# Tuning a nanobody against an NTF2 family protein

The starting design was a 118-residue nanobody, modelled against a nuclear transport factor 2 (NTF2) family protein from Actinomycetes.

Target sequence: MTPTEPTVRALVDAINAGDRDGFVARLAEDVTMSDDGSDHDPNEWIDREIFGSNGRMAVLSETDGGRGLVARFRNDAWGEMRTRWHFTVEDGKVRHFETGQA

Starting nanobody: QVQLVQSGGGLVQAGGSLRLSCAASVRDFSRYALGWYRQAPGKQRELVADILPNDKAFYADSGKGRFTISRDNAKNTVYLQMNRLKPEDTAVYYCHAYVLFNRAGGAWGQGTQVTVSS

Predicted structure:
């Protein structure tokens, strides 16, 4: 499905297009992220897990006005996993995003 | 739980080499990503290198071209080969094992000191 939150929709589209610049354009300058409660540098994480490993994402459901997602995520390194995501959106930019297993 | 035991650090002259080792006590070692981080006094811990389950490696700029990460799944061990060492490589080095989206199942090694003298 397509996320109803426009910023999150743009991020999912960028993932699926392999468009790193489009993804980064939707992030706040001081963006933070966590993976299962562990803080990571967002640029290193997306390069490792998404853009450097051909990450793809199929959204299964959404919550919180489209800022929370359940999705099938896959990449070349890990295969396919059922995942949960939450994006904190402010002024059309993501300030923080969280990932984890669903 | 995953337990990681490190070895291979020490004192070396600038221009020298060291190989760090990290042995994991886990059943499905090949399904983990392994990484090396370092922390110098007064600095934040920083990534040095990661190796993913498909053996693809990622390197921080500070060690690119000088450092090589590798893994031996038969021995449940990850290595960091560090060549052409510089005094600025002096730090405590930590290995890390994790599964993407399940970091609670991951672990850190105890740390090993690397000291590079001029």
């Amino acid at each position: 499905m397509t996320p109803t939150e426009p910023t999150v929709r743009a991020l999912v589209d960028a993932i699926n297009a392999g468009d790193r610049d489009g993804f980064v354009a939707r992030l706040a300058e001081d963006v933070t992220m966590s993976d299962d409660g562990s803080d990571h540098d967002p640029n290193e994480w997306i390069d490792r897990e998404i853009f450097g490993s051909n990450g793809r994402m199929a959204v299964l459901s959404e919550t919180d006005g489209g800022r929370g997602l359940v999705a099938r995520f896959r990449n070349d390194a890990w295969g396919e996993m059922r995942t949960r995501w939450h994006f904190t959106v402010e002024d059309g930019k993501v300030r923080h995003f969280e990932t984890g297993q669903a | 739980q995953v337990q990681l035991v490190q070895s291979g650090g020490g004192l070396v002259q600038a221009g020298g080499s060291l190989r760090l080792s990290c042995a994991a006590s886990v059943r499905d070692f090949s399904r983990y990503a392994l990484g090396w981080y370092r922390q110098a006094p007064g600095k934040q811990r920083e990534l040095v290198a990661d190796i993913l389950p498909n053996d693809k490696a990622f390197y921080a700029d500070s060690g690119k071209g000088r450092f090589t990460i590798s893994r031996d799944n038969a021995k449940n061990t990850v290595y960091l080969q560090m060549n052409r060492l510089k005094p600025e490589d002096t730090a405590v080095y930590y290995c890390h094992a994790y599964v993407l989206f399940n970091r609670a199942g991951g672990a850190w090694g105890q740390g090993t000191q690397v000291t590079v003298s001029s």

Numbering runs sequentially along each chain, with no antibody scheme applied. All structures here were computed, so every effect on binding is a prediction rather than a measurement.

The nanobody reached the target mainly through two loops. In CDR3, F101 lay among the target's W45, F73, M81, T83 and W85, while its backbone hydrogen-bonded to the target's D35 and Q101. Next to it, Y98, V99 and L100 gathered around the target's W78, and R103 formed a salt bridge with the target's D35. CDR2 met the target's helical R48, with D50 supplying the opposite charge and L52 and F58 resting against it.

## Y32T and P53Y

With Y32T and P53Y, the modelled interaction got much weaker. The binder's Y32 in CDR1 had only grazed the target's W78, while P53 in CDR2 had rested on it. The mutant had no reliable pose. A bulky tyrosine may have fit poorly in place of the rigid proline, but either mutation could have been responsible.

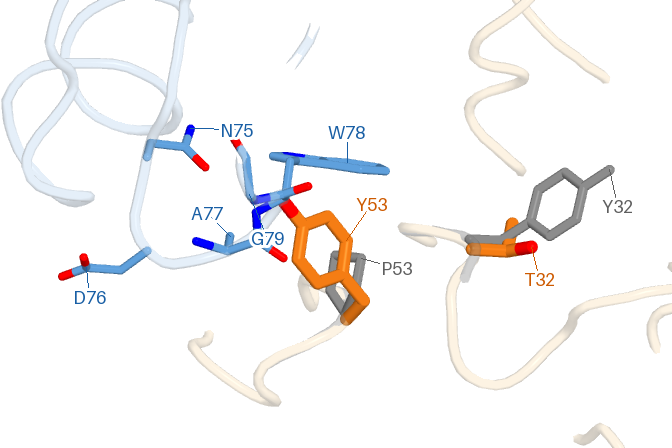
P53Y and Y32T overlaid on the earlier pose near the target's A77 and W78, with old side chains gray, new ones orange and target residues blue. Throughout, dashed lines are the polar contacts of just the one model drawn; the description keeps to bonds found in a majority of the models.

## L100M

L100M came out far behind in the prediction. The CDR3 leucine had nestled among the target's W45, E49, W78 and M81, and with methionine the complex could not be placed confidently. Both residues are hydrophobic, which suggests that leucine's compact, branched shape mattered too.

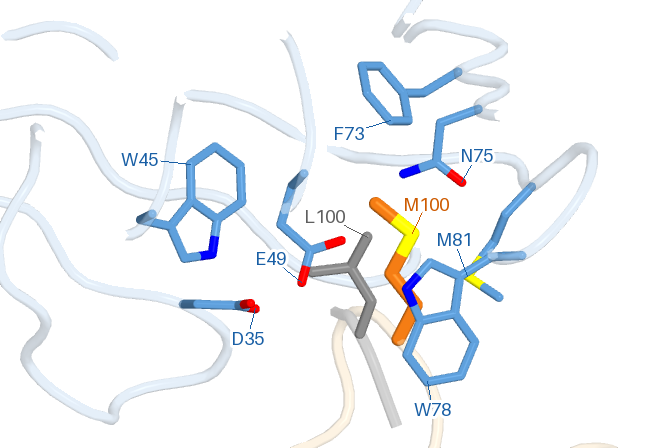
L100M with the target's W45, E49, W78 and M81.

## F101Y

F101Y was predicted to impair binding. The mutation added just a hydroxyl to the ring lying among the target's W45, F73, M81 and W85, yet the binding mode became uncertain. Those largely nonpolar surroundings may have offered the hydroxyl neither room nor a partner.

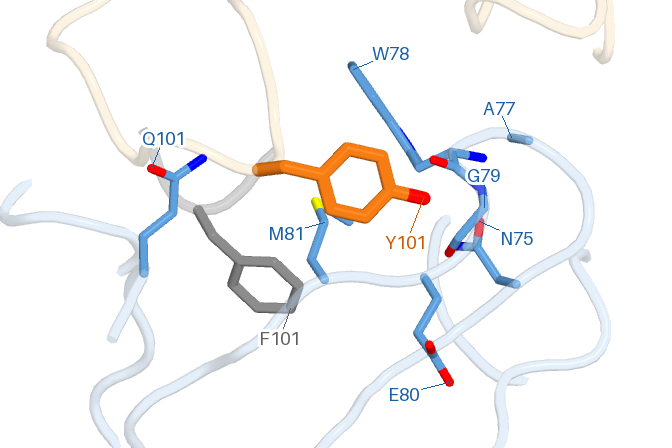
F101Y overlaid on the earlier pose, near the target's W78, M81 and Q101.

## A33G and D55S

Computed binding rose sharply with A33G and D55S, and this mutant became the running best. In CDR1, A33 had leaned on the target's W78, which glycine only brushed. Position 55 in CDR2 had no lasting contact before or after.

The binder's P53 picked up the target's A77, but Y98 lost its hydrogen bond to the target's R48, and R103 let go of the target's H40. These contacts did not explain the gain, and neither mutation was tested alone.

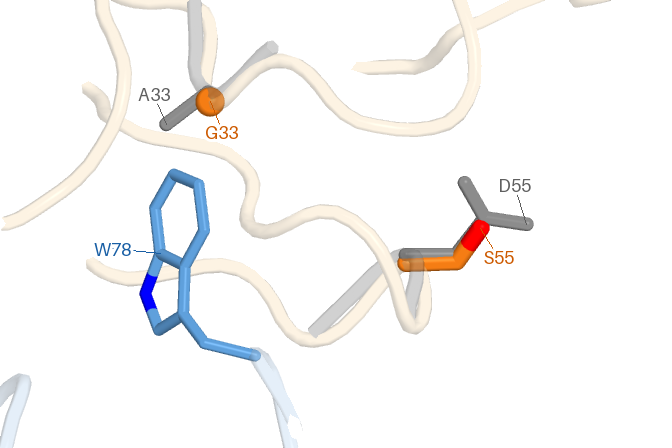
A33G and D55S, with the target's W78.

## F58Y and Y98R

Together, F58Y and Y98R were predicted to impair binding severely. The binder's F58 had lain against the target's R48, and Y98 against its W78. No dependable pose emerged. Arginine at 98 removed an aromatic ring and may have brought positive charge too near R48, though the tyrosine at 58 could also have contributed.

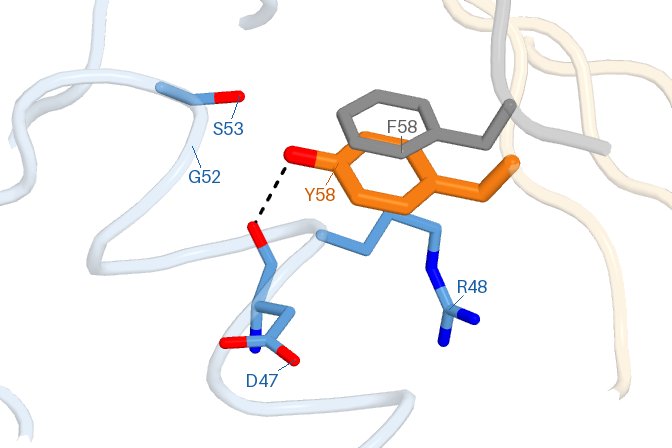
F58Y with the target's D47, R48, G52 and S53.

## R31G and N102S

The modelled interaction got stronger with R31G and N102S, and both joined the running best. CDR1 position 31 merely skimmed the target's W78 as either residue. In CDR3, N102 had rested against the target's Q101, and serine hydrogen-bonded to it instead. The binder's R103 also regained its hydrogen bond to the target's H40. These polar contacts may have helped, but so may removing the arginine.

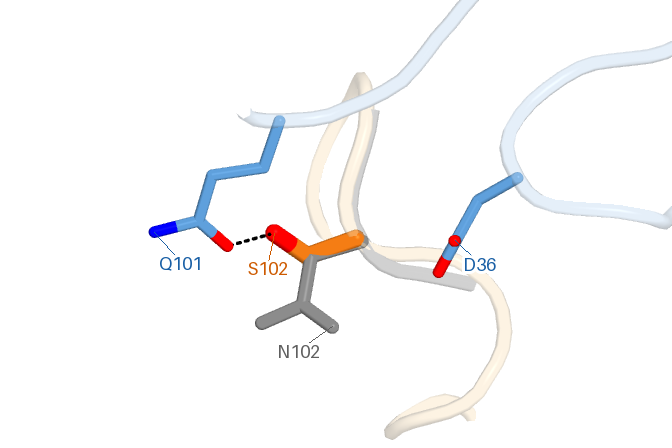
N102S with the target's D36 and Q101.

## Y98R and F101I

Y98R with F101I sent computed binding far down. The binder gave up both the ring against the target's W78 and the ring among its W45, F73 and W85, leaving no trustworthy pose. Isoleucine is hydrophobic but lacks phenylalanine's reach and flat face. Its effect could not be separated from the arginine's.

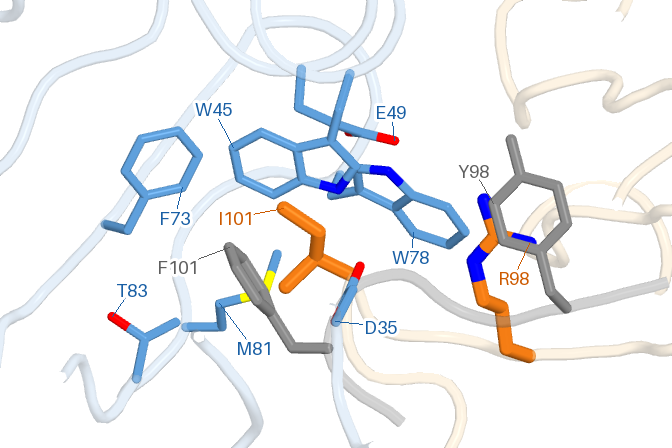
F101I and Y98R with the target's W45, E49, F73, W78 and M81.

## L100S

L100S made the modelled interaction far weaker, and the nanobody no longer settled into a clear position. A small, polar serine probably could not fill the space that leucine had occupied between the target's W45, W78 and M81.

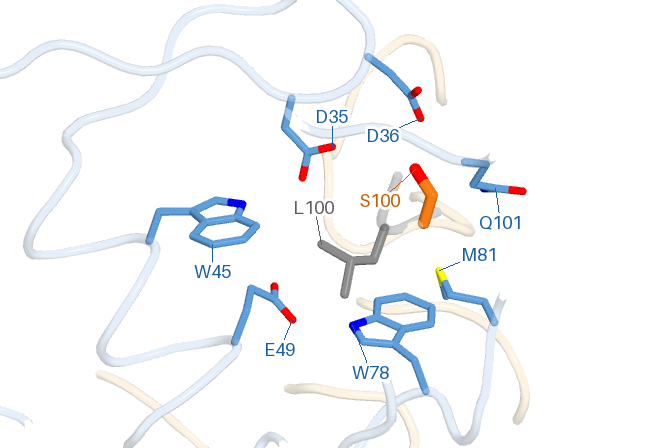
L100S with the target's W45, E49, W78 and M81.

## F58I and V99T

The mutant carrying F58I and V99T finished well behind in the prediction. The binder's F58 had covered the target's R48, and V99 had touched its W78. Isoleucine removed an aromatic face, a good partner for arginine, while threonine put a hydroxyl on a nonpolar contact. Without a credible pose, either remained a plausible cause.

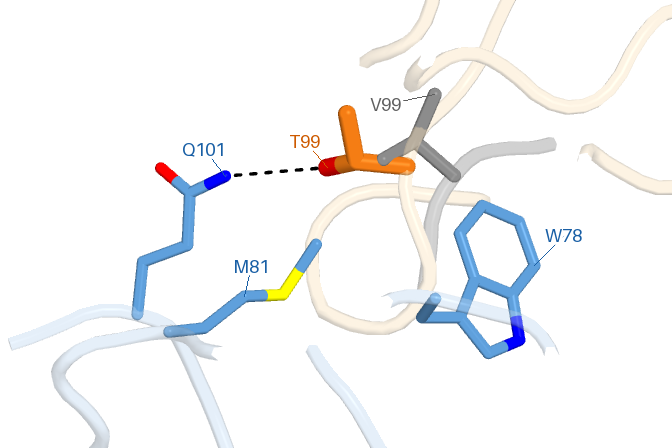
V99T with the target's W78, M81 and Q101.

## F101L

Computed binding fell steeply with F101L. Leucine kept the backbone hydrogen bonds to the target's D35 and Q101 and still touched its M81 and T83, but no longer reached W45, F73 or W85. The binder's L100 gained a backbone hydrogen bond to Q101, while S102 lost its own bond to that residue. The lost aromatic packing was the likeliest cost, since the backbone pairing survived.

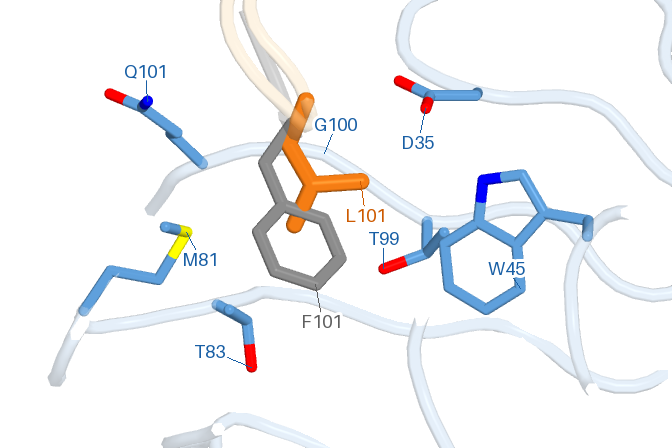
F101L with the target's D35, W45, M81, T83 and Q101.

## S102N and A104E

S102N and A104E were predicted to impair binding greatly. The restored asparagine both touched and hydrogen-bonded to the target's Q101. Farther along CDR3, the backbone hydrogen bond from A104 to the target's D36 disappeared, and glutamate made only glancing contact. Repulsion between the acidic side chains was a reasonable suspect, although A104E was never tried alone.

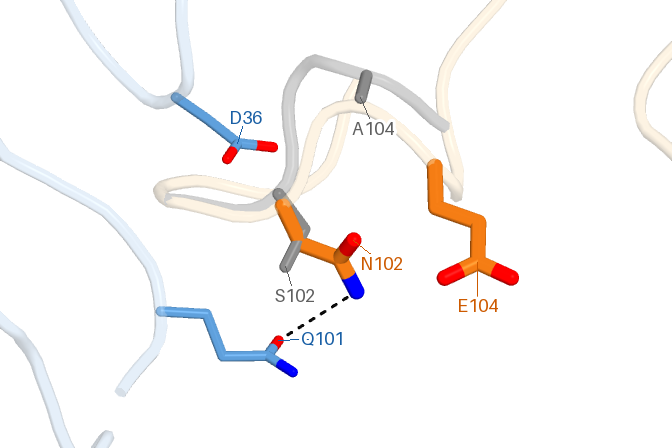
S102N and A104E with the target's D36 and Q101.

## N54M

N54M left the modelled interaction much weaker. The CDR2 asparagine had sat against A77 in a target loop, and the methionine mutant could not be positioned with confidence. A longer, nonpolar side chain may have suited this spot poorly, or upset the shape of CDR2.

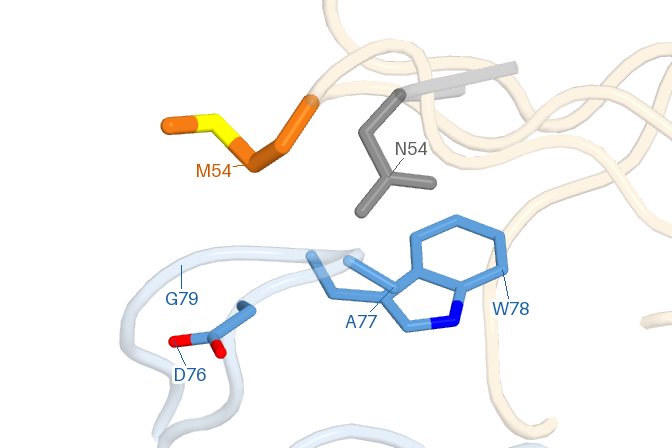
N54M with the target's D76, A77, W78 and G79.

## L100Y and S102G

Combining L100Y and S102G put the design far behind in the prediction, with its pose unresolved. Tyrosine may have been too large for leucine's place between the target's W45 and W78. Glycine, meanwhile, removed the hydroxyl that had bonded to the target's Q101 and could have loosened CDR3.

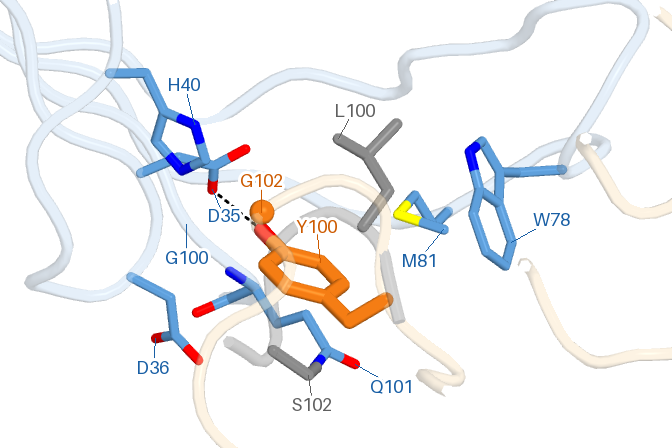
L100Y and S102G with the target's D36, W78, M81 and Q101.

## F58R and L100Q

Computed binding dropped heavily with F58R and L100Q. Arginine replaced the ring beside the target's R48, inviting repulsion, and glutamine put a polar amide where leucine had met the target's W45, W78 and M81. Both were plausible liabilities, but no firm pose was available to tell them apart.

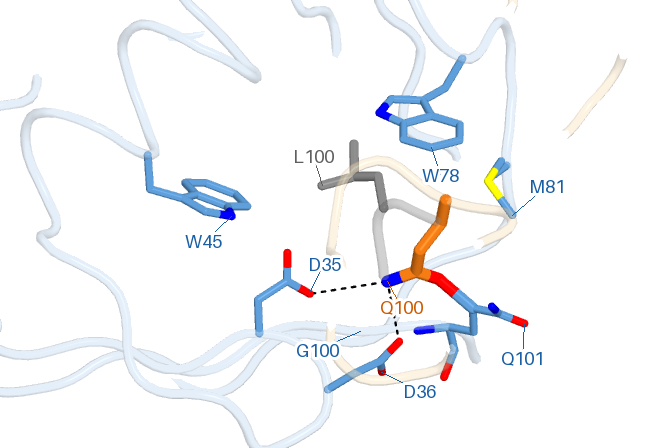
L100Q with the target's W45, W78 and M81.

## G106E

G106E was predicted to improve binding substantially, and it entered the running best. The CDR3 glycine had made no persistent contact, whereas glutamate reached a hydrogen bond with the target's S38. The binder's Y98 regained its hydrogen bond to the target's R48 and lay against it, and framework residue L47 returned to the target's E44.

In exchange, S102 lost its bond to the target's Q101 and R103 its salt bridge to the target's D35. The new anchor may have seated the loop better overall.

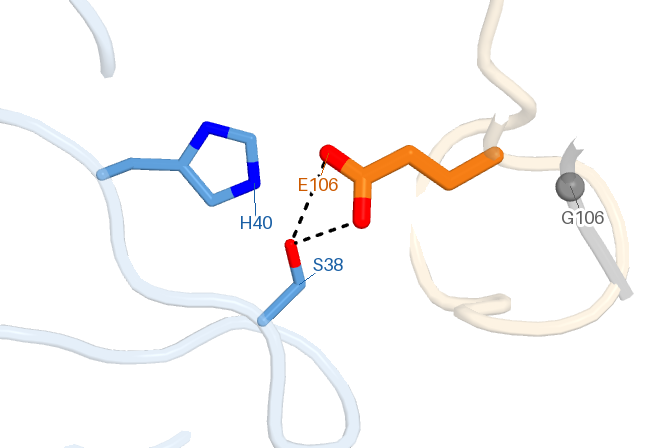
G106E with the target's S38 and H40.

## Y98F and S102G

The modelled interaction weakened greatly with Y98F and S102G. Phenylalanine still touched the target's R48 and W78 but, lacking a hydroxyl, lost the hydrogen bonds to R48 and E49. Position 102 made only faint contact either way. The binder's F101 also lost the target's W85 and its backbone bond to D35. The missing tyrosine hydroxyl probably mattered, though glycine may have unsettled the loop as well.

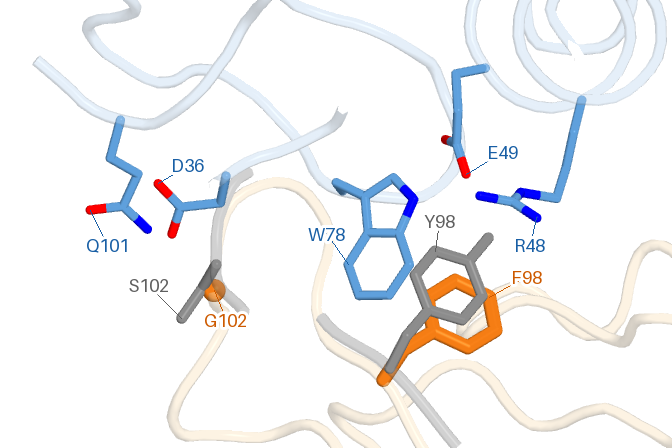
Y98F and S102G with the target's D36, R48, E49, W78 and Q101.

## G33M and F101L

G33M with F101L trailed by a wide margin in the prediction and yielded no convincing pose. Methionine added bulk where the binder's G33 had skimmed the target's W78. F101L, which removed the ring from the target's aromatic cluster, had already been costly alone, so little could be concluded about position 33.

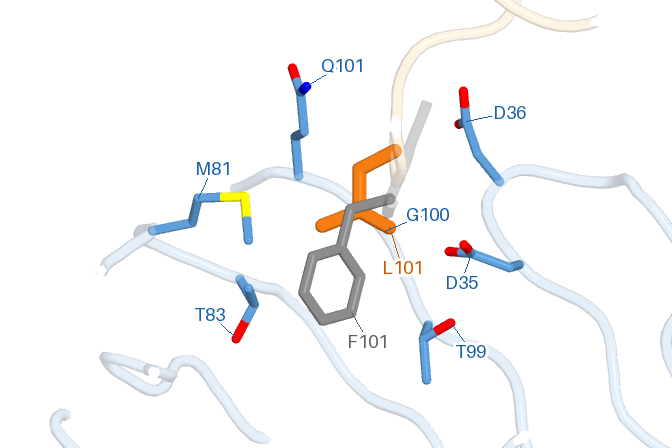
F101L overlaid on the earlier pose, with the target's D35, M81, T83 and Q101.

## V99K and L100S

With V99K and L100S, computed binding went down a long way. Lysine still lay against the target's W78. Serine touched W78 too and hydrogen-bonded to the target's E49, but lost leucine's contacts with W45 and M81.

CDR3 gained backbone bonds to the target's D36 and Q101, while the binder's D50 lost its salt bridge to R48 and Y98 its bond to E49. As L100S alone had suggested, a polar side chain seemed a poor substitute for leucine.

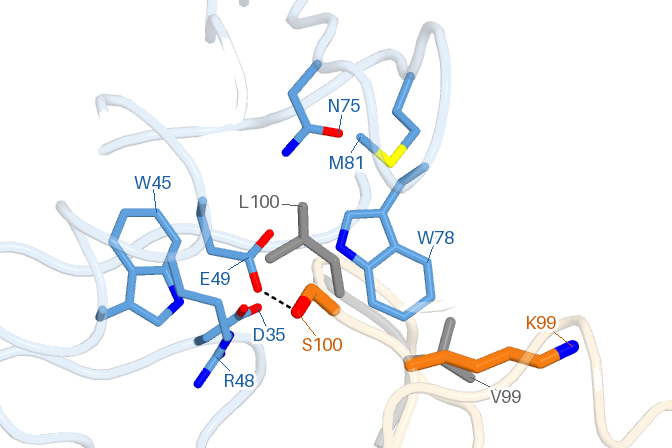
L100S and V99K with the target's W45, R48, E49, W78 and M81.

## F58Y

On its own, F58Y came out behind in the prediction. Tyrosine kept phenylalanine's contacts with the target's R48 and G52 and added hydrogen bonds to the G52 backbone and S53. The contacts therefore did not account for the decline. One possibility is that the new bonds failed to repay the cost of stripping water from the hydroxyl.

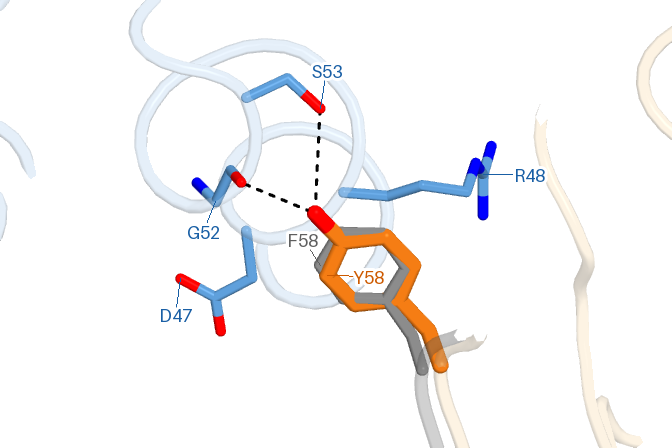
F58Y with the target's D47, R48, G52 and S53.

## The final design and what the target wants

The best design overall carried R31G, A33G, D55S, N102S and G106E. It came out far ahead of the start in the prediction, with a confidently modelled interface.

Final nanobody: QVQLVQSGGGLVQAGGSLRLSCAASVRDFSGYGLGWYRQAPGKQRELVADILPNSKAFYADSGKGRFTISRDNAKNTVYLQMNRLKPEDTAVYYCHAYVLFSRAGEAWGQGTQVTVSS

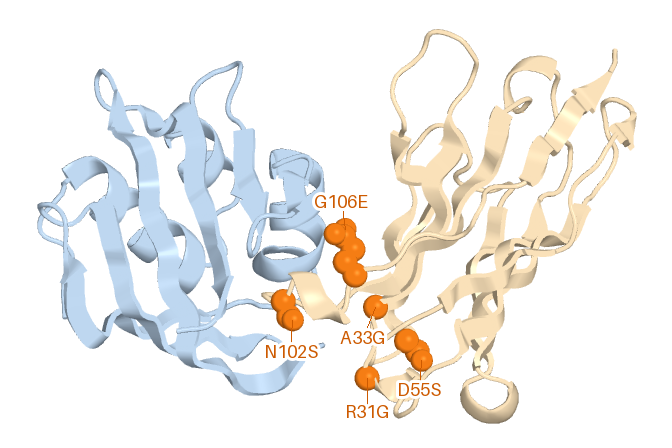
The final complex, with the target pale blue, the binder pale orange and side chains that differ from the start as orange spheres.

The predictions favor keeping the core of CDR3 intact. Binder position 101 wants phenylalanine, which reaches the target's W45, F73 and W85 while its backbone pairs with D35 and Q101. Position 100 wants leucine between the target's W45, W78 and M81. Tyrosine at 98 appears to suit the target's charged R48 and E49 as well as its W78, with valine at 99 alongside.

In CDR2, the models favor phenylalanine at 58 and asparagine at 54, and the best design retained the salt bridge from D50 to the target's R48. The gains came around this core. Glutamate at 106, reaching the target's S38, was the only mutation shown to help alone. The small residues at 31, 33, 55 and 102 arrived in pairs, so their individual value is unknown.

The predictions argue against swapping the binder's L100 or F101 even for close relatives, and against trading nonpolar packing for extra hydrogen bonds. More tentatively, they discourage positive charge near the target's R48 and negative charge beside its D36.